An exposed phenylalanine on a beta strand stands out at this site on the bacterial large ribosomal subunit protein uL18. Nearby lie a tyrosine, an aspartate and a strand whose backbone is free to pair with a binder, in this case a nanobody. All structures and binding effects here come from computation, not experiment.

Target sequence: MKSSKFLARKRRGLKAKYVIKQTNKPRLVVFRSISHIYCQVVQPSSKGDVVIAQASTVEKDLRSKLEGSKVEQAKAIGKLIAERTLNGKVSEIAFDRNGFNYHGRIKALADAAREAGLNF

Starting nanobody: DVQLVESGGGLVQPGGSLRLSCAASGFTNDRYILGWFRQAPGKEREFIGAIFLLFNANYYAISERGRFTISRDNSKNTLYLQMNSLRPEDTAVYYCAAREVPSGSSFYVYVKIYWGQGTLVTVSS

In silico complex, binder last:
């Protein structure tokens, strides 16, 4: 279960890809649609996946509280996934910063997660 | 029970294209992530990409650098993998997989992955 093997085509990305593969860290995986964003930190295992934490704009408790543009909402989700992951005693994760979709809302989520304390 | 049936594998020449299908059934709710994986002989299983069903739209986590496209037929519960510019190193068994998204924000939730039986893609030079 490695979603990060298409890391960088650039020198920096190749180095990051190699490090991620060798450490087998939990991964931040992000899904987005026009209206929503969902993410999870997941550790693959031999029998399945362990979902360490998740966060999304469709969470019942968040729908009425999320404000601003979709980019601002993505930042809020990035902060939230970081808080939940850290509360789960995980701070080092893998994420493909040079991937095909690394811009807009996905970049905003990732930047906010890093600012809130996740190392990647 | 969730059932996944892949089809569309076969022999293709380098540079060619192939479209894989995954017919999915047995979901009791919309909180599933459907995805494509592949496993070449002697290699670890490799994640290609996925779609989250709840959003009623195509979503990608990561895709193969413009050569592969994942899509869904909203009316048929069918996941597709369009593969272009195929290379011999794309030779593998391709698997469709499904995983339920846990409810709530619980920590360390173990989730079962449902796997199809796979479909073989051979790219011969």
């Amino acid at each position: 279960m490695k979603s990060s093997k298409f890391l960088a085509r650039k020198r920096r990305g190749l180095k990051a890809k190699y490090v991620i593969k060798q450490t087998n860290k939990p991964r931040l995986v992000v899904f987005r649609s026009i209206s929503h964003i969902y993410c999870q930190v997941v550790q693959p295992s031999s029998k399945g996946d362990v979902v360490i934490a998740q966060a999304s704009t469709v969470e019942k408790d968040l729908r009425s509280k999320l404000e601003g543009s979709k980019v601002e909402q993505a930042k809020a989700i990035g902060k939230l996934i970081a808080e939940r992951t850290l509360n789960g005693k995980v701070s080092e994760i893998a994420f493909d910063r040079n991937g095909f979709n690394y811009h807009g809302r996905i970049k905003a989520l990732a930047d906010a997660a890093r600012e809130a304390g996740l190392n990647f | 029970d969730v059932q996944l049936v892949e089809s569309g594998g076969g022999l293709v020449q380098p540079g060619g294209s192939l479209r894989l299908s995954c017919a999915a059934s047995g979901f009791t709710n919309d909180r599933y992530i459907l995805g494509w994986f592949r496993q070449a002989p002697g290699k670890e299983r490799e994640f290609i990409g996925a779609i989250f069903l709840l959003f009623n739209a195509n979503y990608y986590a990561i895709s193969e650098r413009g050569r592969f496209t994942i899509s869904r037929d909203n009316s048929k519960n069918t996941l597709y993998l369009q593969m272009n510019s195929l290379r011999p190193e794309d030779t593998a068994v391709y698997y469709c997989a499904a995983r339920e998204v846990p409810s709530g924000s619980s920590f360390y939730v173990y989730v079962k992955i449902y796997w199809g039986q796979g479909t073989l893609v051979t790219v011969s030079s």

Numbering is sequential along each chain and follows no antibody scheme. At the start, the nanobody's I33 in CDR1 and A50, F52 and Y59 in CDR2 gather around the target's phenylalanine, F31. CDR3 residues 108, 109 and 111 pair backbone to backbone with the target strand bearing D49, V51 and I52. Each variant is made from, and compared with, the best design so far, called the parent.

What happens with F55V in CDR2 and P102S in CDR3?

Result: Predicted binding is greatly reduced. The parent's F55 lies against target S33, H36, I37, Y38 and V58, while its P102 rests on target V51 and makes a backbone hydrogen bond to Q54. The variant has no reliable pose, so less coverage by valine and a looser loop with serine are only possible explanations.

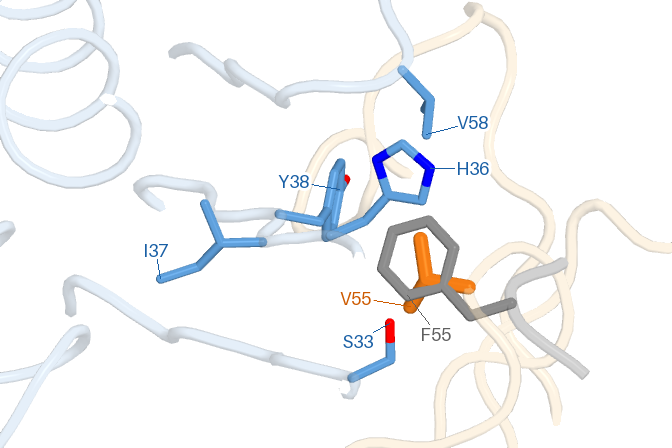
F55V on the parent's pose, with the old side chain gray, the new one orange, and target S33, H36, I37, Y38 and V58 blue. Throughout, dashed lines are the polar contacts of just the one model drawn; some don't hold up in repeat predictions, and the text doesn't count them.

How do F107Y, Y108S and I113V, all in CDR3, fare?

Result: Predicted binding is improved, and this variant becomes the parent. Residue 107 shifts from target R84 and G88 to N87, a polar neighbor that may suit tyrosine. S108 gives up the old ring's contacts with target I52 and G88 but keeps the backbone bonds to V51 and I52, suggesting that the pairing matters more than the ring. V113 still touches target G48 and D49, though the nanobody's V111 stops packing against D49. The contacts do not clearly explain the gain.

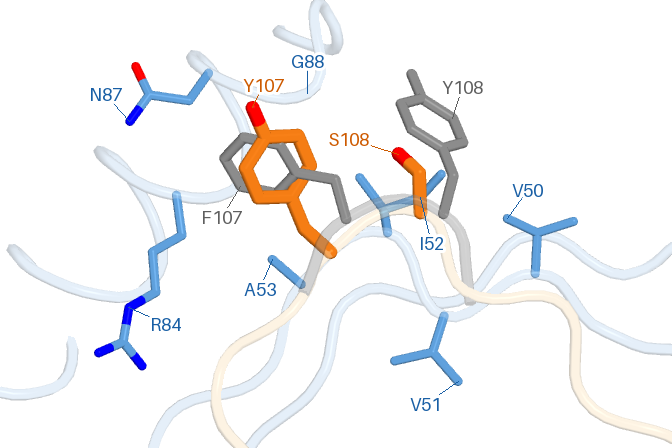
Y108S and F107Y beside target V51, I52, R84, N87 and G88.

What about I33T in CDR1 with P102V?

Result: The variant scores far below the parent. It cannot be placed with confidence. Threonine brings a hydroxyl to where isoleucine meets target F31, and valine lacks the ring that restrains the nanobody's backbone beside target V51 and Q54. Either could be responsible.

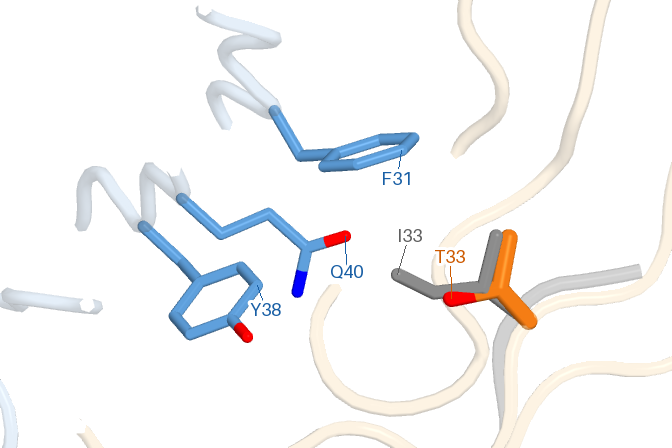
I33T on the parent's pose, near target F31, Y38 and Q40.

What do P102V, V111P and V113D do to CDR3?

Result: Predicted affinity decreases sharply. No dependable pose emerges, but chemistry suggests reasons beyond the loss of P102. The parent's V111 pairs with the backbone of target D49, and proline has no amide hydrogen to donate. Aspartate at 113 would also put a negative charge beside that same acidic residue.

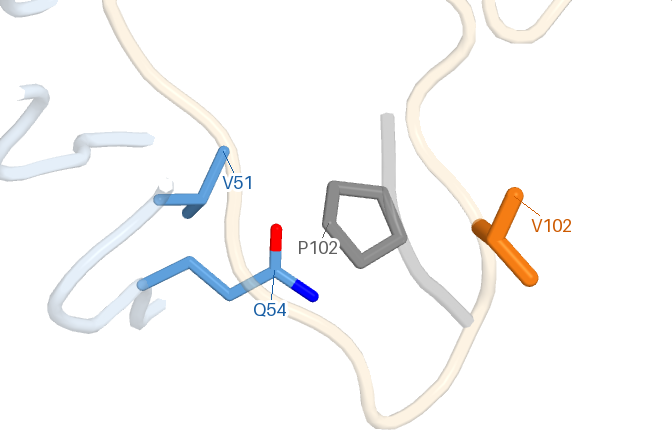
P102V on the parent's pose, with target V51 and Q54.

How does N58T in CDR2 combine with V111L?

Result: The pair is predicted to be strongly deleterious. The parent's N58 only grazes target F31, and leucine could in principle keep the backbone bond from 111 to target D49. Valine's preference for extended strands may matter, but the variant's pose is uncertain and the cause stays open.

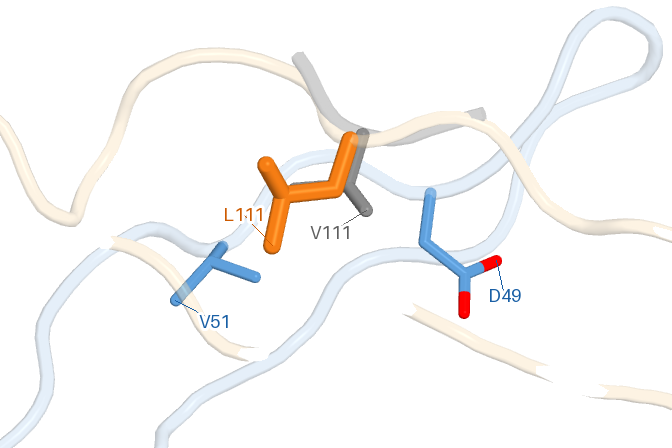
V111L on the parent's pose, next to target D49 and V51.

What follows from I51L in CDR2 with P102D?

Result: By the model, the nanobody is much less likely to bind. Its I51 hardly reaches target F31, so suspicion falls on position 102, where a charge would face the nonpolar target V51. There is no trustworthy pose to confirm this.

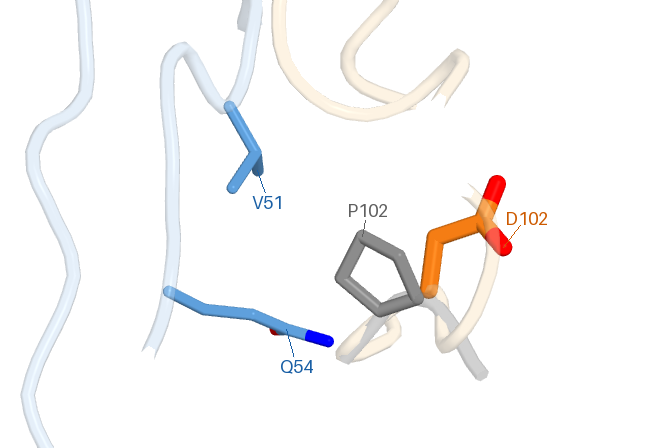
P102D on the parent's pose, facing target V51 and Q54.

What is the effect of Y59V in CDR2 and R99M in CDR3?

Result: Predicted binding falls steeply. In the parent, Y59 covers target V29 and F31, while R99 forms a salt bridge with target D49 and a hydrogen bond to Q40. The variant finds no settled pose, plausibly because valine has less reach and methionine has no charge.

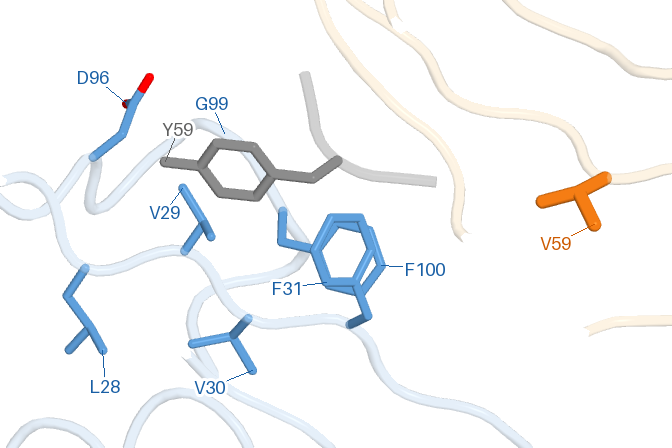
Y59V on the parent's pose, among target V29, F31, D96 and F100.

And R99V with V101N, both in CDR3?

Result: This variant ranks far below the parent. Valine at 99 cannot supply the polar bonds to target D49 and Q40, and asparagine at 101 replaces a nonpolar contact on target Y38 with an amide. Both may contribute, although the modelled complex is too uncertain to tell.

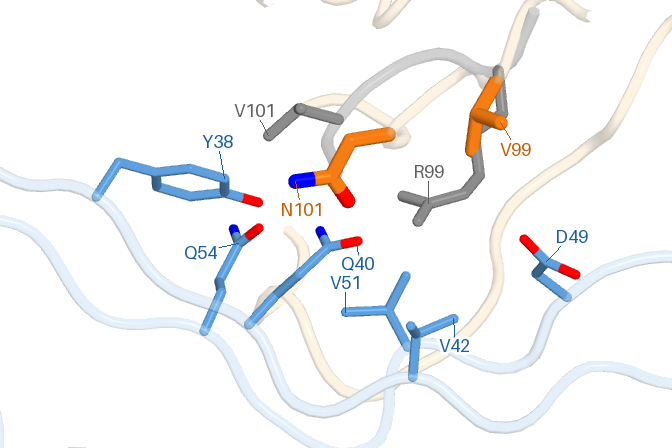
R99V and V101N on the parent's pose, near target Y38, Q40 and D49.

What happens with F55I and R99K?

Result: Predicted affinity increases, and both mutations pass into the new parent. K99 keeps the salt bridge to target D49 and the hydrogen bond to Q40. I55 retains packing on target F31, H36 and I37, lets go of Y38 and V58, and gains a backbone hydrogen bond to S33. Elsewhere, the nanobody's A57, R65 and V111 now touch target S33, F100 and D49, respectively. The smaller residue at 55 may let CDR2 settle closer, but neither mutation is tested alone.

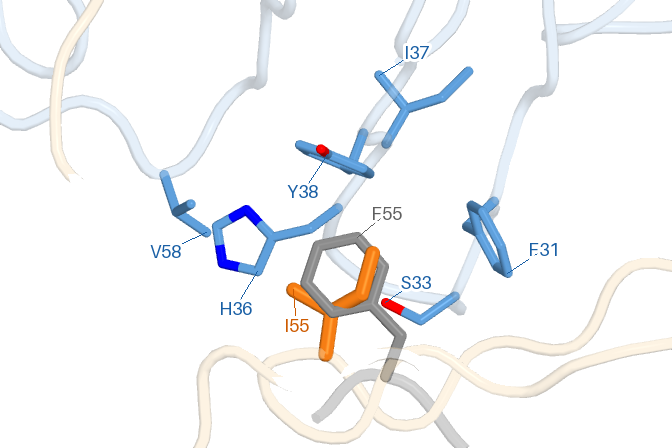
F55I with target F31, S33, H36, I37, Y38 and V58.

How do F52L and L54V in CDR2 fare with S108A?

Result: Predicted binding is greatly reduced. L52 still meets target F31 and Y38, while residue 54 loses its faint touch on target V58. A108 keeps the backbone bond to target V51 but drops the one to I52. The unchanged I55 also loses its hold on target S33 and I37, so both loops appear to sit less well.

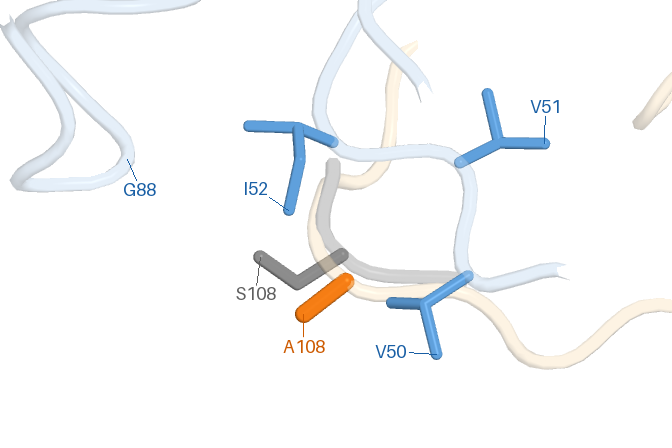
S108A beside target V50, V51, I52 and G88.

What about I55M with Y107D?

Result: Together they are predicted to be highly deleterious. Flexible methionine replaces a compact, branched residue against target F31, H36 and I37, and aspartate removes the ring lying on target N87 and G88. Either could cost packing, but no firm pose is available to show it.

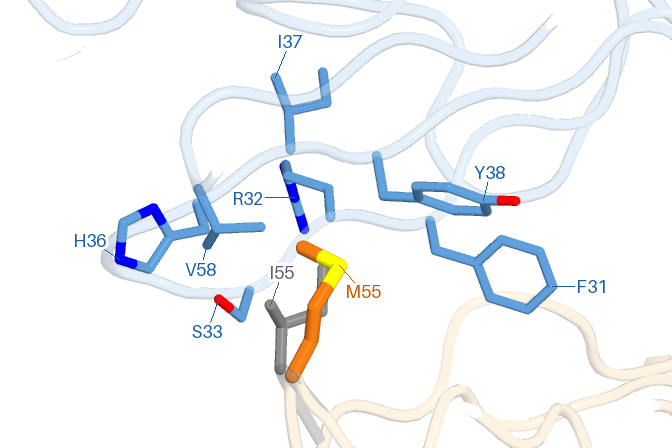
I55M on the parent's pose, near target F31, S33, H36 and I37.

What do I55F and the CDR3 mutation Y110D do?

Result: Modelled affinity drops sharply. The parent's Y110 rests on target G48, and aspartate would trade that ring for a negative charge near target D49. Since earlier parents carry F55, Y110D is the likelier cause. However, those parents also have R99, and this variant cannot be reliably placed.

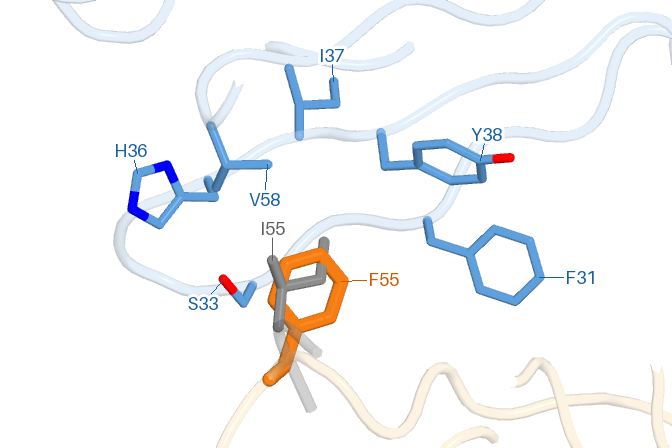
I55F on the parent's pose, with target F31, H36, I37 and Y38.

How does I33E pair with I55L?

Result: The model finds binding much less likely. It offers no convincing pose. Glutamate at 33 would press a charge against target F31, which is probably costly, and leucine at 55 branches differently from isoleucine and may fit target H36 and I37 less closely.

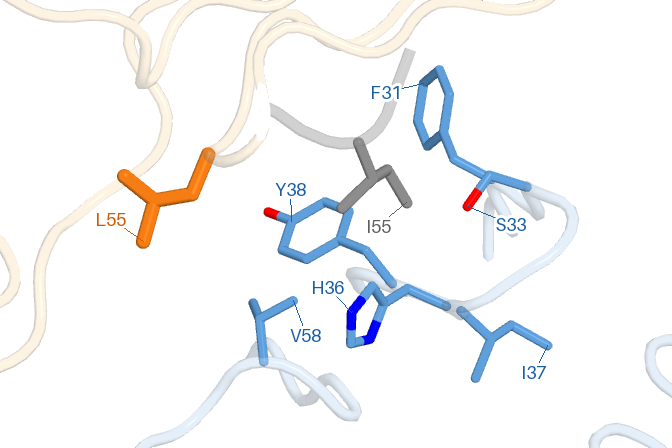
I55L on the parent's pose, beside target F31, S33, H36 and I37.

What comes of I55V and N56Q in CDR2, plus V111F?

Result: The variant scores far below the parent. Valine shortens residue 55, and N56 has only a glancing contact with target S33 to lose. V111 now packs against target D49 and V51, where a bulky ring might disturb the strand pairing. With the pose unresolved, these effects cannot be separated.

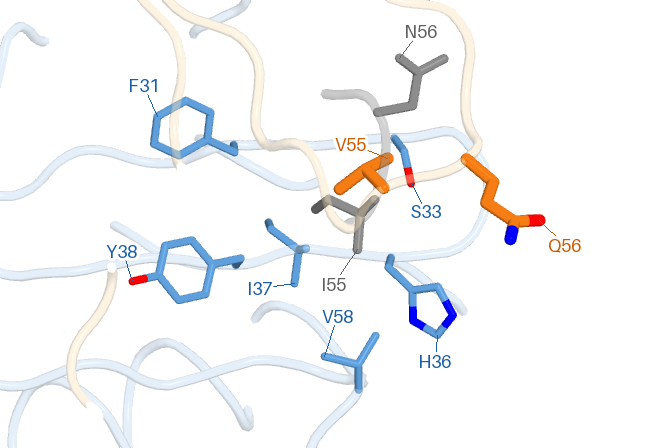
I55V and N56Q on the parent's pose, near target F31, S33, H36 and I37.

What if I55V comes with K99L?

Result: Predicted affinity decreases greatly. Besides the trimming at 55, leucine removes the charged group that engages target D49 and Q40. As with methionine and valine at 99, no credible pose results. This suggests a need for positive charge, though each case includes a second mutation.

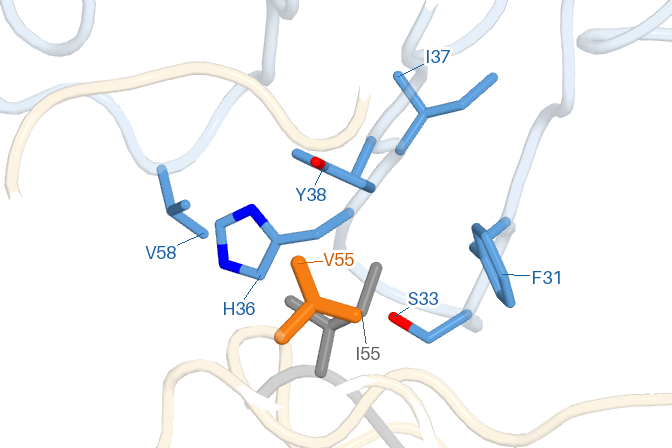
I55V on the parent's pose, against target F31, S33, H36 and I37.

And I55V with N58S and S108G?

Result: This combination is predicted to be strongly deleterious. V55 keeps the backbone bond to target S33 and the contact with H36, but exchanges F31 and I37 for V58. The nanobody's S58 stays at the fringe, as asparagine does. G108, like A108, lacks the backbone bond to target I52, hinting that serine helps hold this stretch in shape.

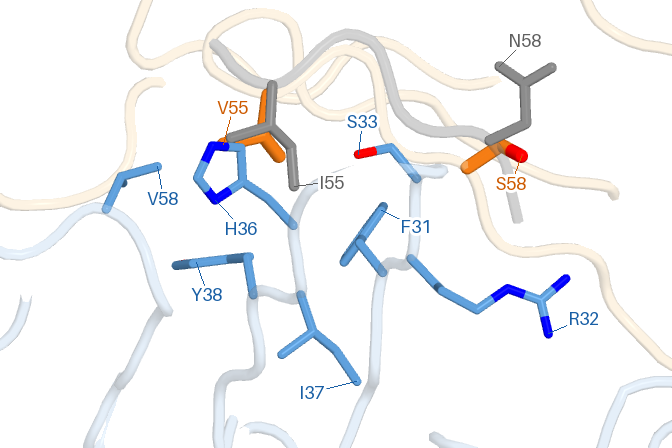
I55V and N58S with target F31, R32, S33, H36, I37 and V58.

What is the effect of I55F with P102V?

Result: Predicted binding is much reduced. The parent's P102 fits against target V51 and Q54, and this variant, like the others carrying P102V, has no well-defined pose. That points toward the lost proline, although phenylalanine at 55 may share the cost.

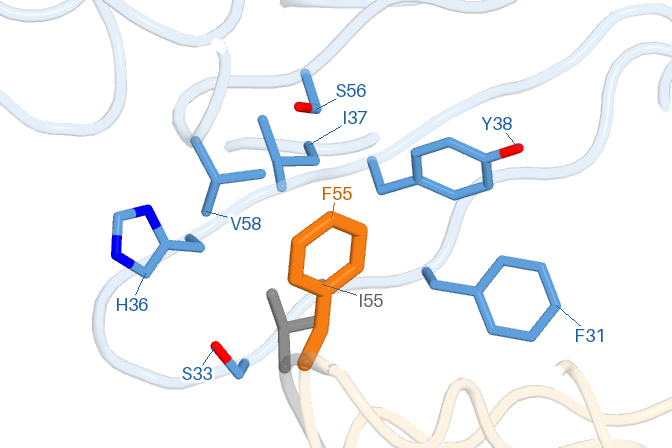
I55F on the parent's pose, among target F31, S33, H36, Y38 and V58.

How do Y59V, V101Y and P102N fare?

Result: They leave the nanobody far less likely to bind, by the model. The mutations remove the ring over target V29 and F31, add bulk against target Y38, and free the backbone beside target Q54. Any of these could matter, and the pose is too doubtful to say which.

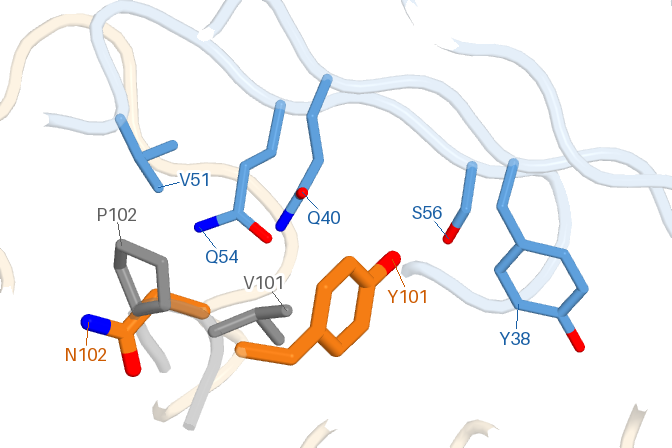
V101Y and P102N on the parent's pose, near target Y38, Q40, V51 and Q54.

The best design overall carries F55I, R99K, F107Y, Y108S and I113V. Its predicted binding is far better than that of the start, and its interface is modelled with moderate confidence.

Final nanobody: DVQLVESGGGLVQPGGSLRLSCAASGFTNDRYILGWFRQAPGKEREFIGAIFLLINANYYAISERGRFTISRDNSKNTLYLQMNSLRPEDTAVYYCAAKEVPSGSSYSVYVKVYWGQGTLVTVSS

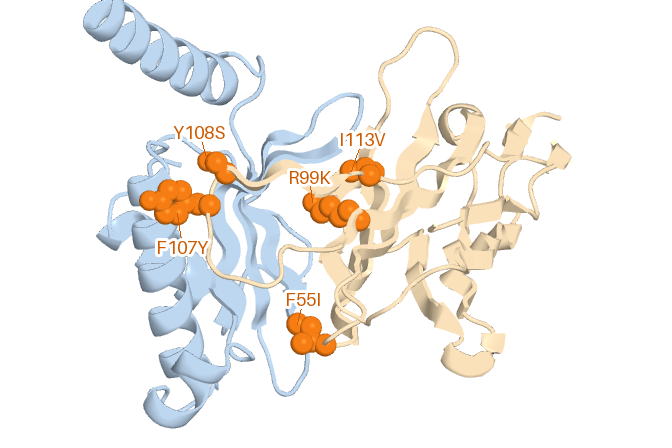
The whole final complex, with the target pale blue, the nanobody pale orange and the side chains that differ from the start as orange spheres.

What, then, does this target want from a binder?

Because every variant combines mutations, preferences at single positions are inferences. Around target F31 and Y38, the predictions favor a nonpolar cover: aliphatic I33, I55 and V101, small A50 and A57, and aromatic F52 and Y59. The framework's I62 and R65 extend this face to target D96, N98 and F100.

In CDR3, they favor a positive residue at 99 for target D49 and Q40, proline at 102, and rings at 107 and 110. Residues 108, 109 and 111 carry the backbone pairing with target D49, V51 and I52, which fares best with serine at 108 and valine at 111.

The predictions argue against polar or charged residues at 33, neutral ones at 99, replacing P102, and aspartate at 107, 110 or 113. They also disfavor alanine or glycine at 108, and proline or larger side chains at 111, where the strand pairing is at stake.